# Fitting a minibinder to a putative 2Fe-2S protein

The site on this putative 2Fe-2S iron-sulfur cluster binding protein from Enterobacterales is built largely of loops, where greasy side chains lie beside positive charges and polar backbone. A binder has to cover the nonpolar surface without burying polar groups that lack a partner.

Target sequence: MIPPNITQQPDANVDIDWQGQAFRGNNQQVLLEQLENQGIRIPYSCRAGICGSCRVQLLEGEVTPLKKSAMGDDGTILCCSCVPKTALKLAR

Starting binder, 63 residues: SPPPFAGFTLTELLYGKQIVKAIENGMSLEEIKRRNEDPDAERIFERYAKAAGKEELWEAARR

Here is the predicted structure of the unmutated complex.
Amino acid sequence: MIPPNITQQPDANVDIDWQGQAFRGNNQQVLLEQLENQGIRIPYSCRAGICGSCRVQLLEGEVTPLKKSAMGDDGTILCCSCVPKTALKLAR
Amino acid sequence: SPPPFAGFTLTELLYGKQIVKAIENGMSLEEIKRRNEDPDAERIFERYAKAAGKEELWEAARR
């Protein structure tokens, strides 16, 4: 598996707050994986792990999208297709 | 890190990995292109598959 990192990113440690549940994430993995690792269930509809229904609200912070369509016009993101860039505050 | 992925950005690596996984799990390349609405999906799949030693997966998906 290609690891999420190019060895050692200075900002590997990214604080993530999901609806009041704070945890330490990273800037190397897609956000959906990090949420799932915390036991947070995000709906998705793809059969093979590519999400089209993983939209969440990005209340604070910034992400790096894997593709343009991961960024919504309304302050939402597809969390399966974004990597945290800064500390984040997220909600459903 | 080893040079087989030289020149890939983090986002390209993650995206390519997602595409390969989807194809391995039975999704067609056409469905992936349609669901992602991204003209670069096929290009990134090809680049990643070749770098990851999965070129036969790329060739099969193109048929």

All structures and effects on binding here are computed, not measured. Each trial swaps binder residues in the incumbent, the best design so far, and is compared with it.

## 1. L14Y

L14, in the binder's first helix, rests against target L66. The swap is expected to reduce affinity sharply, and the starting design stays. The variant has no reliable placement on the target, possibly because a rigid ring cannot fit where leucine does.

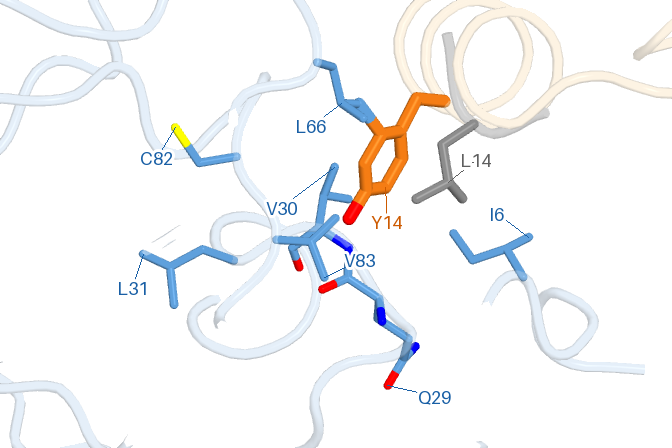
L14Y near target V30, L66 and V83, with the old side chain gray, the new one orange and target residues blue. Dashes in these pictures mark polar contacts in a single prediction; some don't hold up in repeat predictions, and the text doesn't count them.

## 2. K17Q

K17, also in helix 1, has no lasting contact with the target. Removing its charge is predicted to be harmless but no improvement, so it is not kept. Q17 stays out of the interface too, though binder Q18 and R35 gain hydrogen bonds to the backbone of target R47 and I50, respectively.

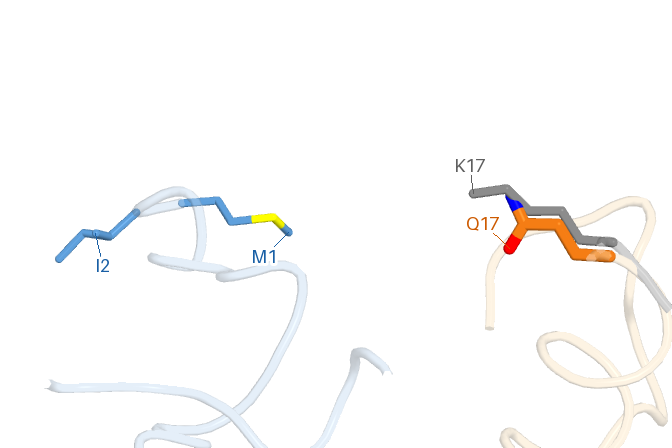
K17Q with target M1 and I2.

## 3. F5M + Q18V

Loop residue F5 makes no steady contact, while Q18 in helix 1 hydrogen-bonds to the backbone of target C80. The pair is predicted to be harmful and is dropped. M5 remains unengaged, V18 leans on target A48, and the binder shifts. Valine's inability to hydrogen-bond through its side chain is a plausible cause.

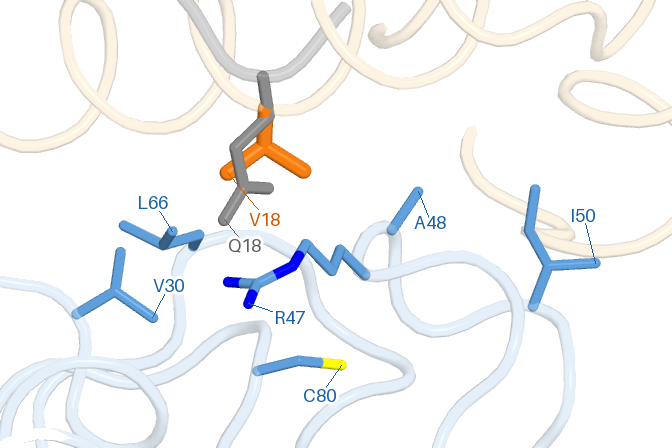
Q18V among target R47, A48 and C80.

## 4. T11I + M27Y

T11 in helix 1 touches target L66, and loop residue M27 grazes target C46 and R47. Together the swaps are expected to enhance affinity, and this becomes the incumbent. I11 spans target T64 and L66, while Y27 lies against target C46 and I50. The binder repositions, and its Q18 gains hydrogen bonds to target K67 and S81. Fuller nonpolar coverage probably helps, though neither swap can be credited alone.

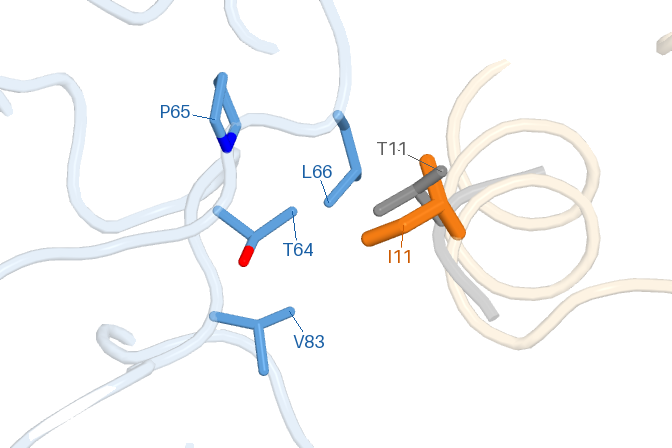
T11I beside target T64, L66 and V83.

## 5. I11P + N36F

I11 covers target T64 and L66; N36 in helix 2 touches and hydrogen-bonds to target K67. Affinity is expected to fall, so the incumbent stands. P11 keeps the same neighbours, and F36 reaches target A48, I50 and K67, its backbone bonding to target S69. Binder Y27 loses target C46. The lost bond to lysine, or proline straining the helix, may outweigh the added contact.

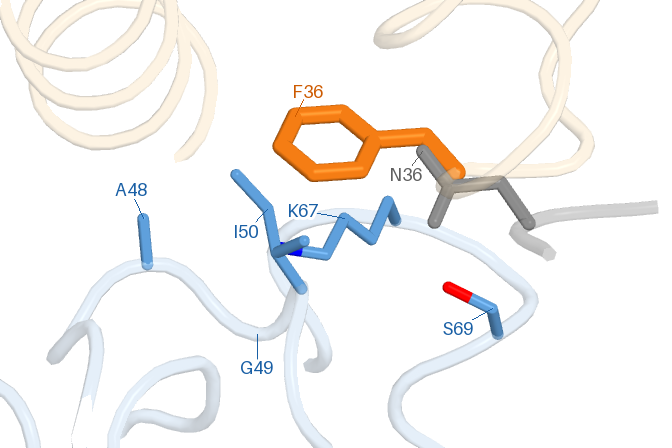
N36F near target A48, I50, K67 and S69.

## 6. Y15F + R35L

Y15 in helix 1 lies across target L66 and K67, and R35 in helix 2 meets target I50. The prediction is that the pair is harmful, and it is set aside. Both replacements keep those partners, and binder D38 gains contact with target K67, so the contacts do not explain the loss.

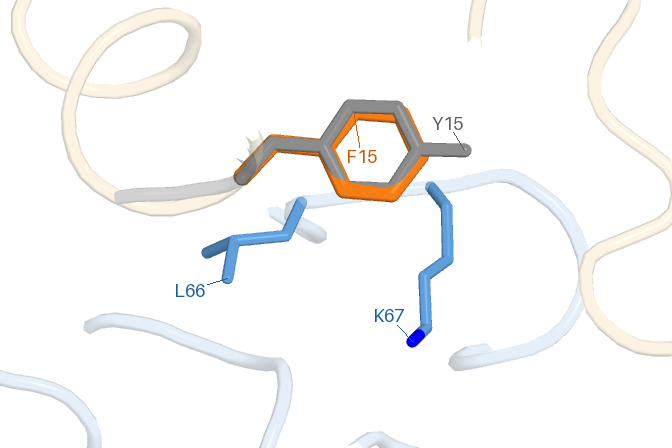
Y15F against target L66 and K67.

## 7. Q18L + Y27K + N36L

Q18 touches target A48 and hydrogen-bonds to target K67, S81 and the C80 backbone. Y27 covers target C46 and I50, and N36 bonds to target K67. This combination is predicted to be very harmful and is discarded. No dependable complex emerges, perhaps because the leucines erase hydrogen bonds while lysine brings charge to a nonpolar patch.

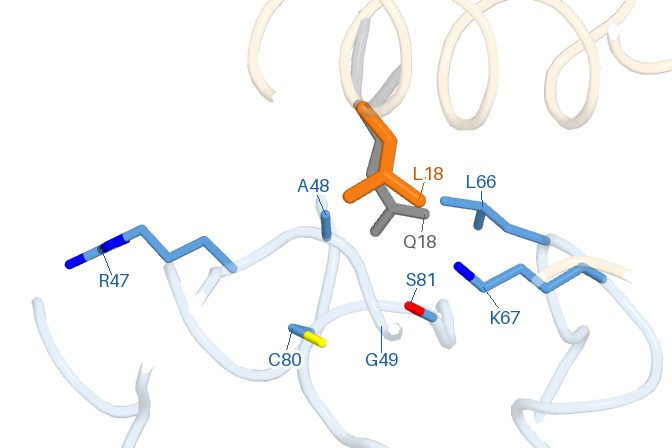
Q18L laid onto the incumbent's pose, near target K67, C80 and S81.

## 8. Q18N + A22V

Q18 bonds to target K67, C80 and S81, and A22, further along helix 1, brushes target A48 and I50. The swaps are expected to reduce affinity and are not kept. N18 retains target A48 and the C80 backbone bond but loses K67 and S81, suggesting that the shorter amide lacks reach. V22 contacts target A48, and binder L14 picks up target V30.

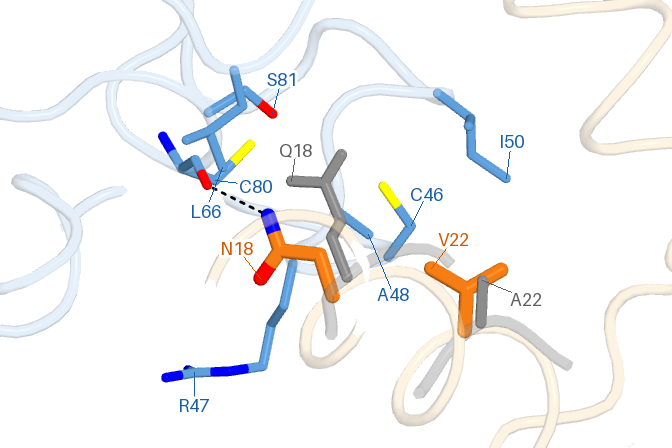
Q18N and A22V near target A48, I50, C80 and S81.

## 9. L10A + N36F + D38N

L10 in helix 1 rests on target Q28. N36 bonds to target K67, which loop residue D38 just reaches. A large drop in affinity is expected, leaving the incumbent in place. The binder finds no trustworthy pose. Trimming leucine while removing a bond and a negative charge beside the lysine may cost too much at once.

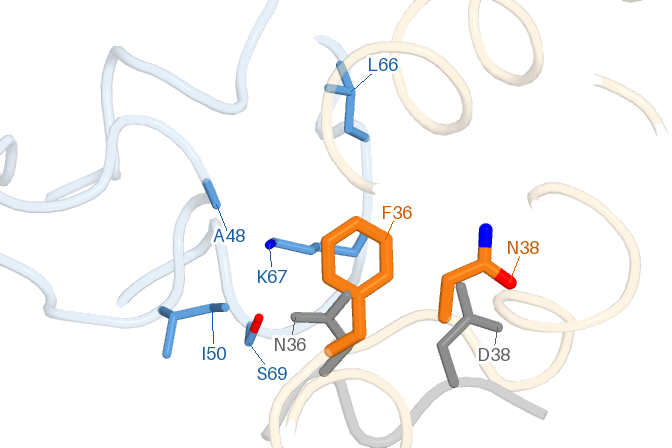
N36F and D38N laid onto the incumbent's pose, near target I50, K67 and S69.

## 10. I11M + Y15H

I11 sits on target T64 and L66, and Y15 on target L66 and K67. Predicted to be harmful, the pair is dropped. M11 extends its contacts to target V83, but H15 only skims tyrosine's former partners. The smaller, more polar ring probably covers them less well.

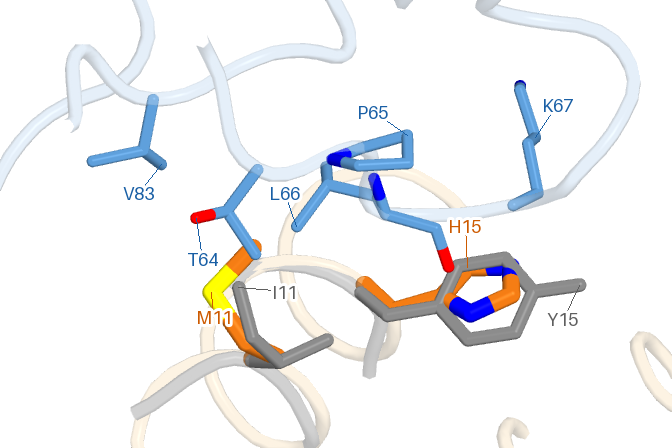
I11M and Y15H along target T64, L66, K67 and V83.

## 11. Q18T + R35Y

Q18 bonds to target K67, C80 and S81, while R35 touches target I50. These swaps are expected to reduce affinity greatly and are discarded. Y35 keeps target I50, but T18 makes only glancing contacts and seems too short to reach the bonding partners. Gains elsewhere, including a salt bridge from binder K21 to target E33, do not compensate.

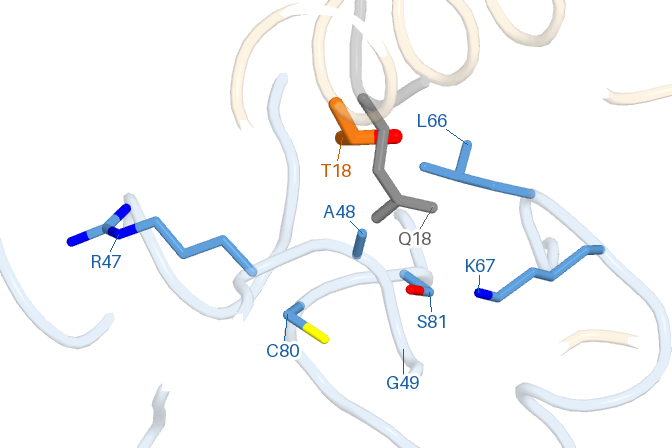
Q18T among target A48, K67, C80 and S81.

## 12. Y15V + D38E

Y15 covers target L66 and K67, and D38 lightly touches that lysine. The result is predicted to be very harmful, so the incumbent holds. V15 scarcely reaches target L66, and E38 disengages. Despite new polar contacts elsewhere, binder I11 loses target L66 and binder Q18 loses its bonds to target K67 and C80. The tyrosine ring may help seat the whole helix.

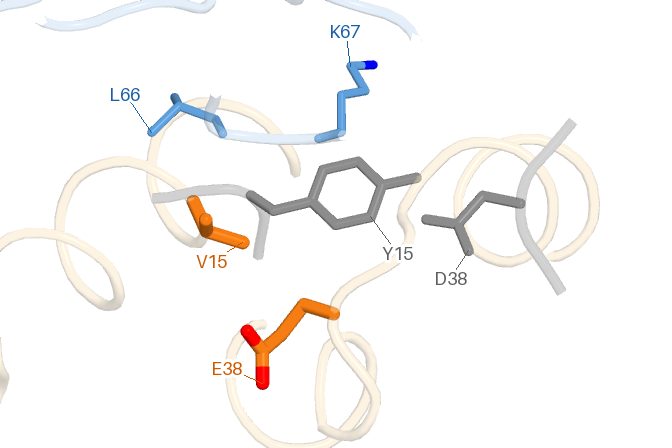
Y15V and D38E near target L66 and K67.

## 13. A6R

A6 lies in the loop before helix 1, without steady target contact. Arginine here is predicted to be helpful and joins the incumbent. R6 does not engage the target either, so the contacts offer no explanation.

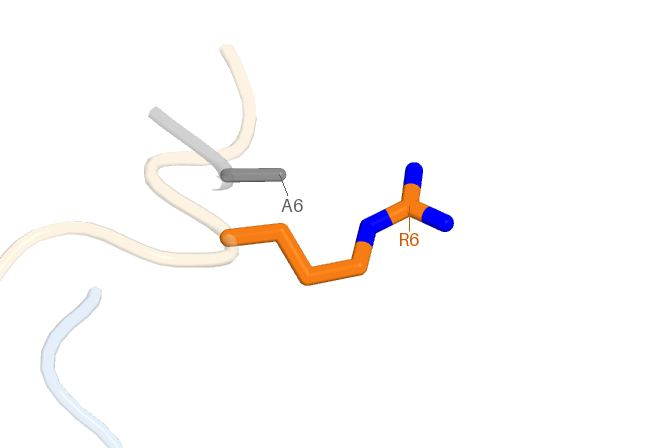
A6R, with no target residue close enough to draw.

## 14. L14F

L14 rests against target L66. Phenylalanine is expected to reduce affinity severely and is not kept. As with tyrosine, no convincing pose results. Since both rings have this effect, their bulk and shape are a likelier cause than tyrosine's hydroxyl.

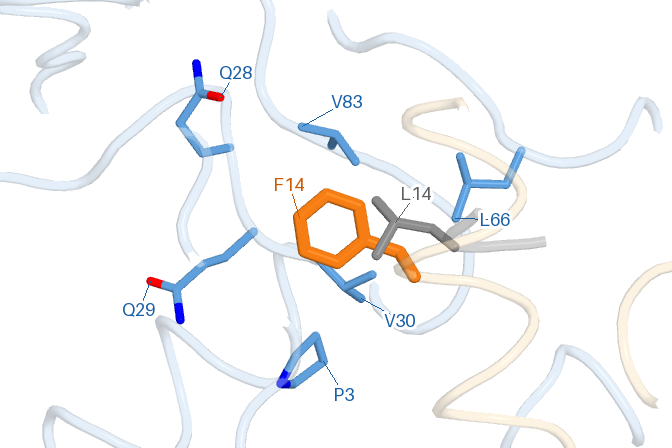
L14F near target V30, L66 and V83.

## 15. L13M + A22H

L13 in helix 1 has no lasting target contact, and A22 brushes target A48 and I50. The pair is predicted to be harmful and is set aside. M13 stays unengaged, while H22 grazes target C46, which binder Y27 loses. Histidine may crowd the neighbouring tyrosine.

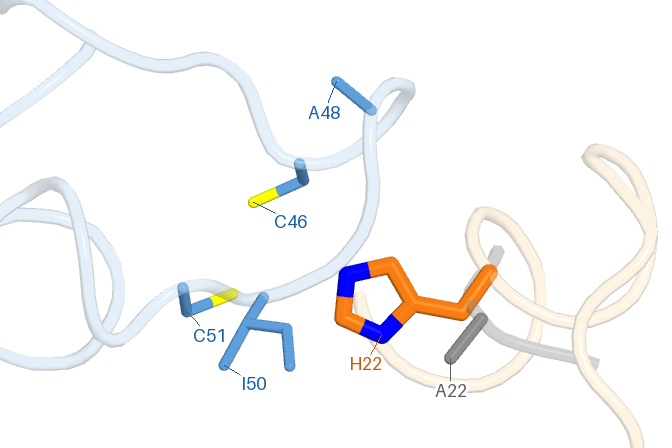
A22H near target C46, A48 and I50.

## 16. G7N + K21L + L29I

None of the old residues steadily touches the target: G7 in the first loop, K21 in helix 1 or L29 in helix 2. The combination is expected to enhance affinity and becomes the incumbent. L21 settles against target R47 and A48, and the backbone of binder R35 bonds to target S69; N7 and I29 remain unengaged. Replacing a positive charge near arginine with a nonpolar contact is a plausible reason, though K21L is not tested alone.

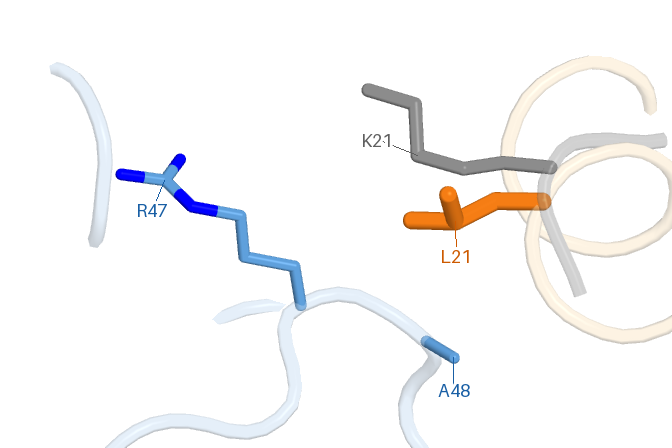
K21L against target R47 and A48.

## 17. A22K

A22 lightly touches target A48 and I50. Lysine is predicted to be very harmful, and alanine stays. K22 contacts both residues more fully, but binder Q18 loses its bonds to target K67 and S81, and binder L21 loses target R47. A larger side chain here seems to push its neighbours out of place.

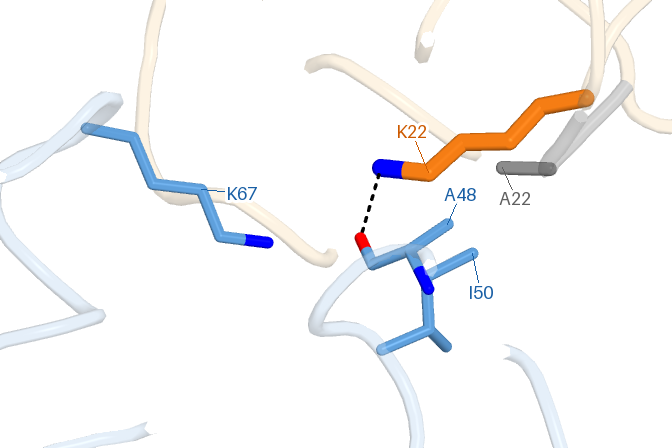
A22K near target A48, I50 and K67.

## 18. I11L + Y15M + A22R

I11 covers target T64 and L66, Y15 covers target L66 and K67, and A22 skims target A48 and I50. Affinity is expected to fall steeply, so none is kept. The variant has no credible pose. Arginine may crowd position 22 as lysine appears to, though the other swaps could contribute.

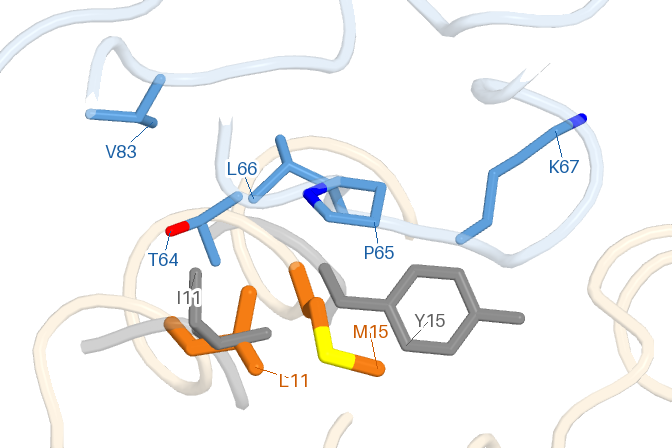
I11L and Y15M along target T64, L66 and K67.

## 19. R35N + N36Q

R35 touches target I50 and bonds through its backbone to target S69; N36 bonds to target K67. The pair is predicted to be strongly harmful and is dropped. N35 keeps only target I50, and Q36 disengages. The binder shifts, gaining some contacts, but its I11 leaves target T64 and its Y15 leaves target L66 and K67. The original pair may hold helix 1 in register.

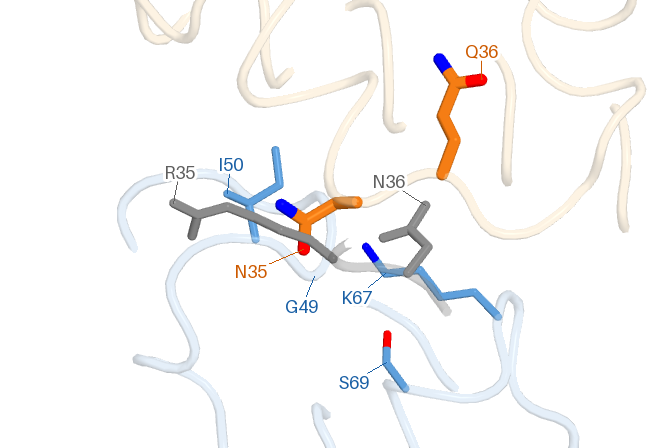
R35N and N36Q near target I50, K67 and S69.

## What this target wants

The best design comes from trial 16 and carries A6R + G7N + T11I + K21L + M27Y + L29I. Its modelled interface is confident, and it is expected to bind far better than the start.

Final binder: SPPPFRNFTLIELLYGKQIVLAIENGYSIEEIKRRNEDPDAERIFERYAKAAGKEELWEAARR

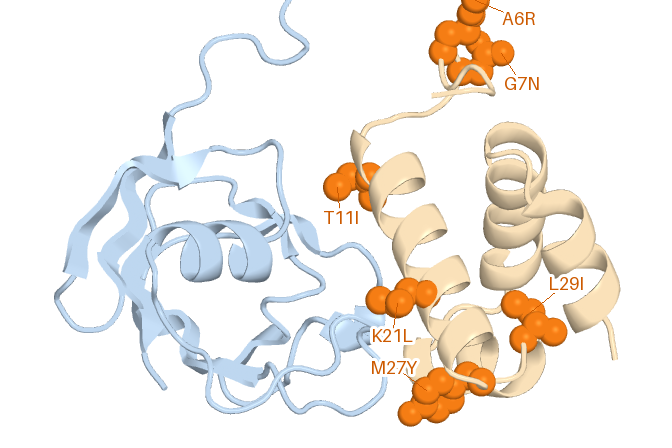
The final complex, with the target pale blue, the binder pale orange and side chains that differ from the start as orange spheres.

The predictions favor a largely nonpolar face on helix 1. Binder I11, L14 and Y15 gather around target L66, with L10 on target Q28. Position 14 suits leucine, and position 15 fares best with tyrosine. Binder L21 and Y27 extend the coverage to target R47, A48 and I50.

They also favor amides of the original lengths: binder Q18 bonding to target K67, S81 and the C80 backbone, and binder N36 bonding to target K67. Nearby, binder R35 meets target I50 and S69, and binder E37 touches S69. Every replacement at 18, 35 or 36 is predicted to do worse, though always in company with other swaps.

The clearest things to avoid, each tested alone, are aromatic rings at binder position 14 and lysine at 22, where no larger residue tried matches alanine. Added contact is not favored when it comes at the expense of the hydrogen bonds around target K67.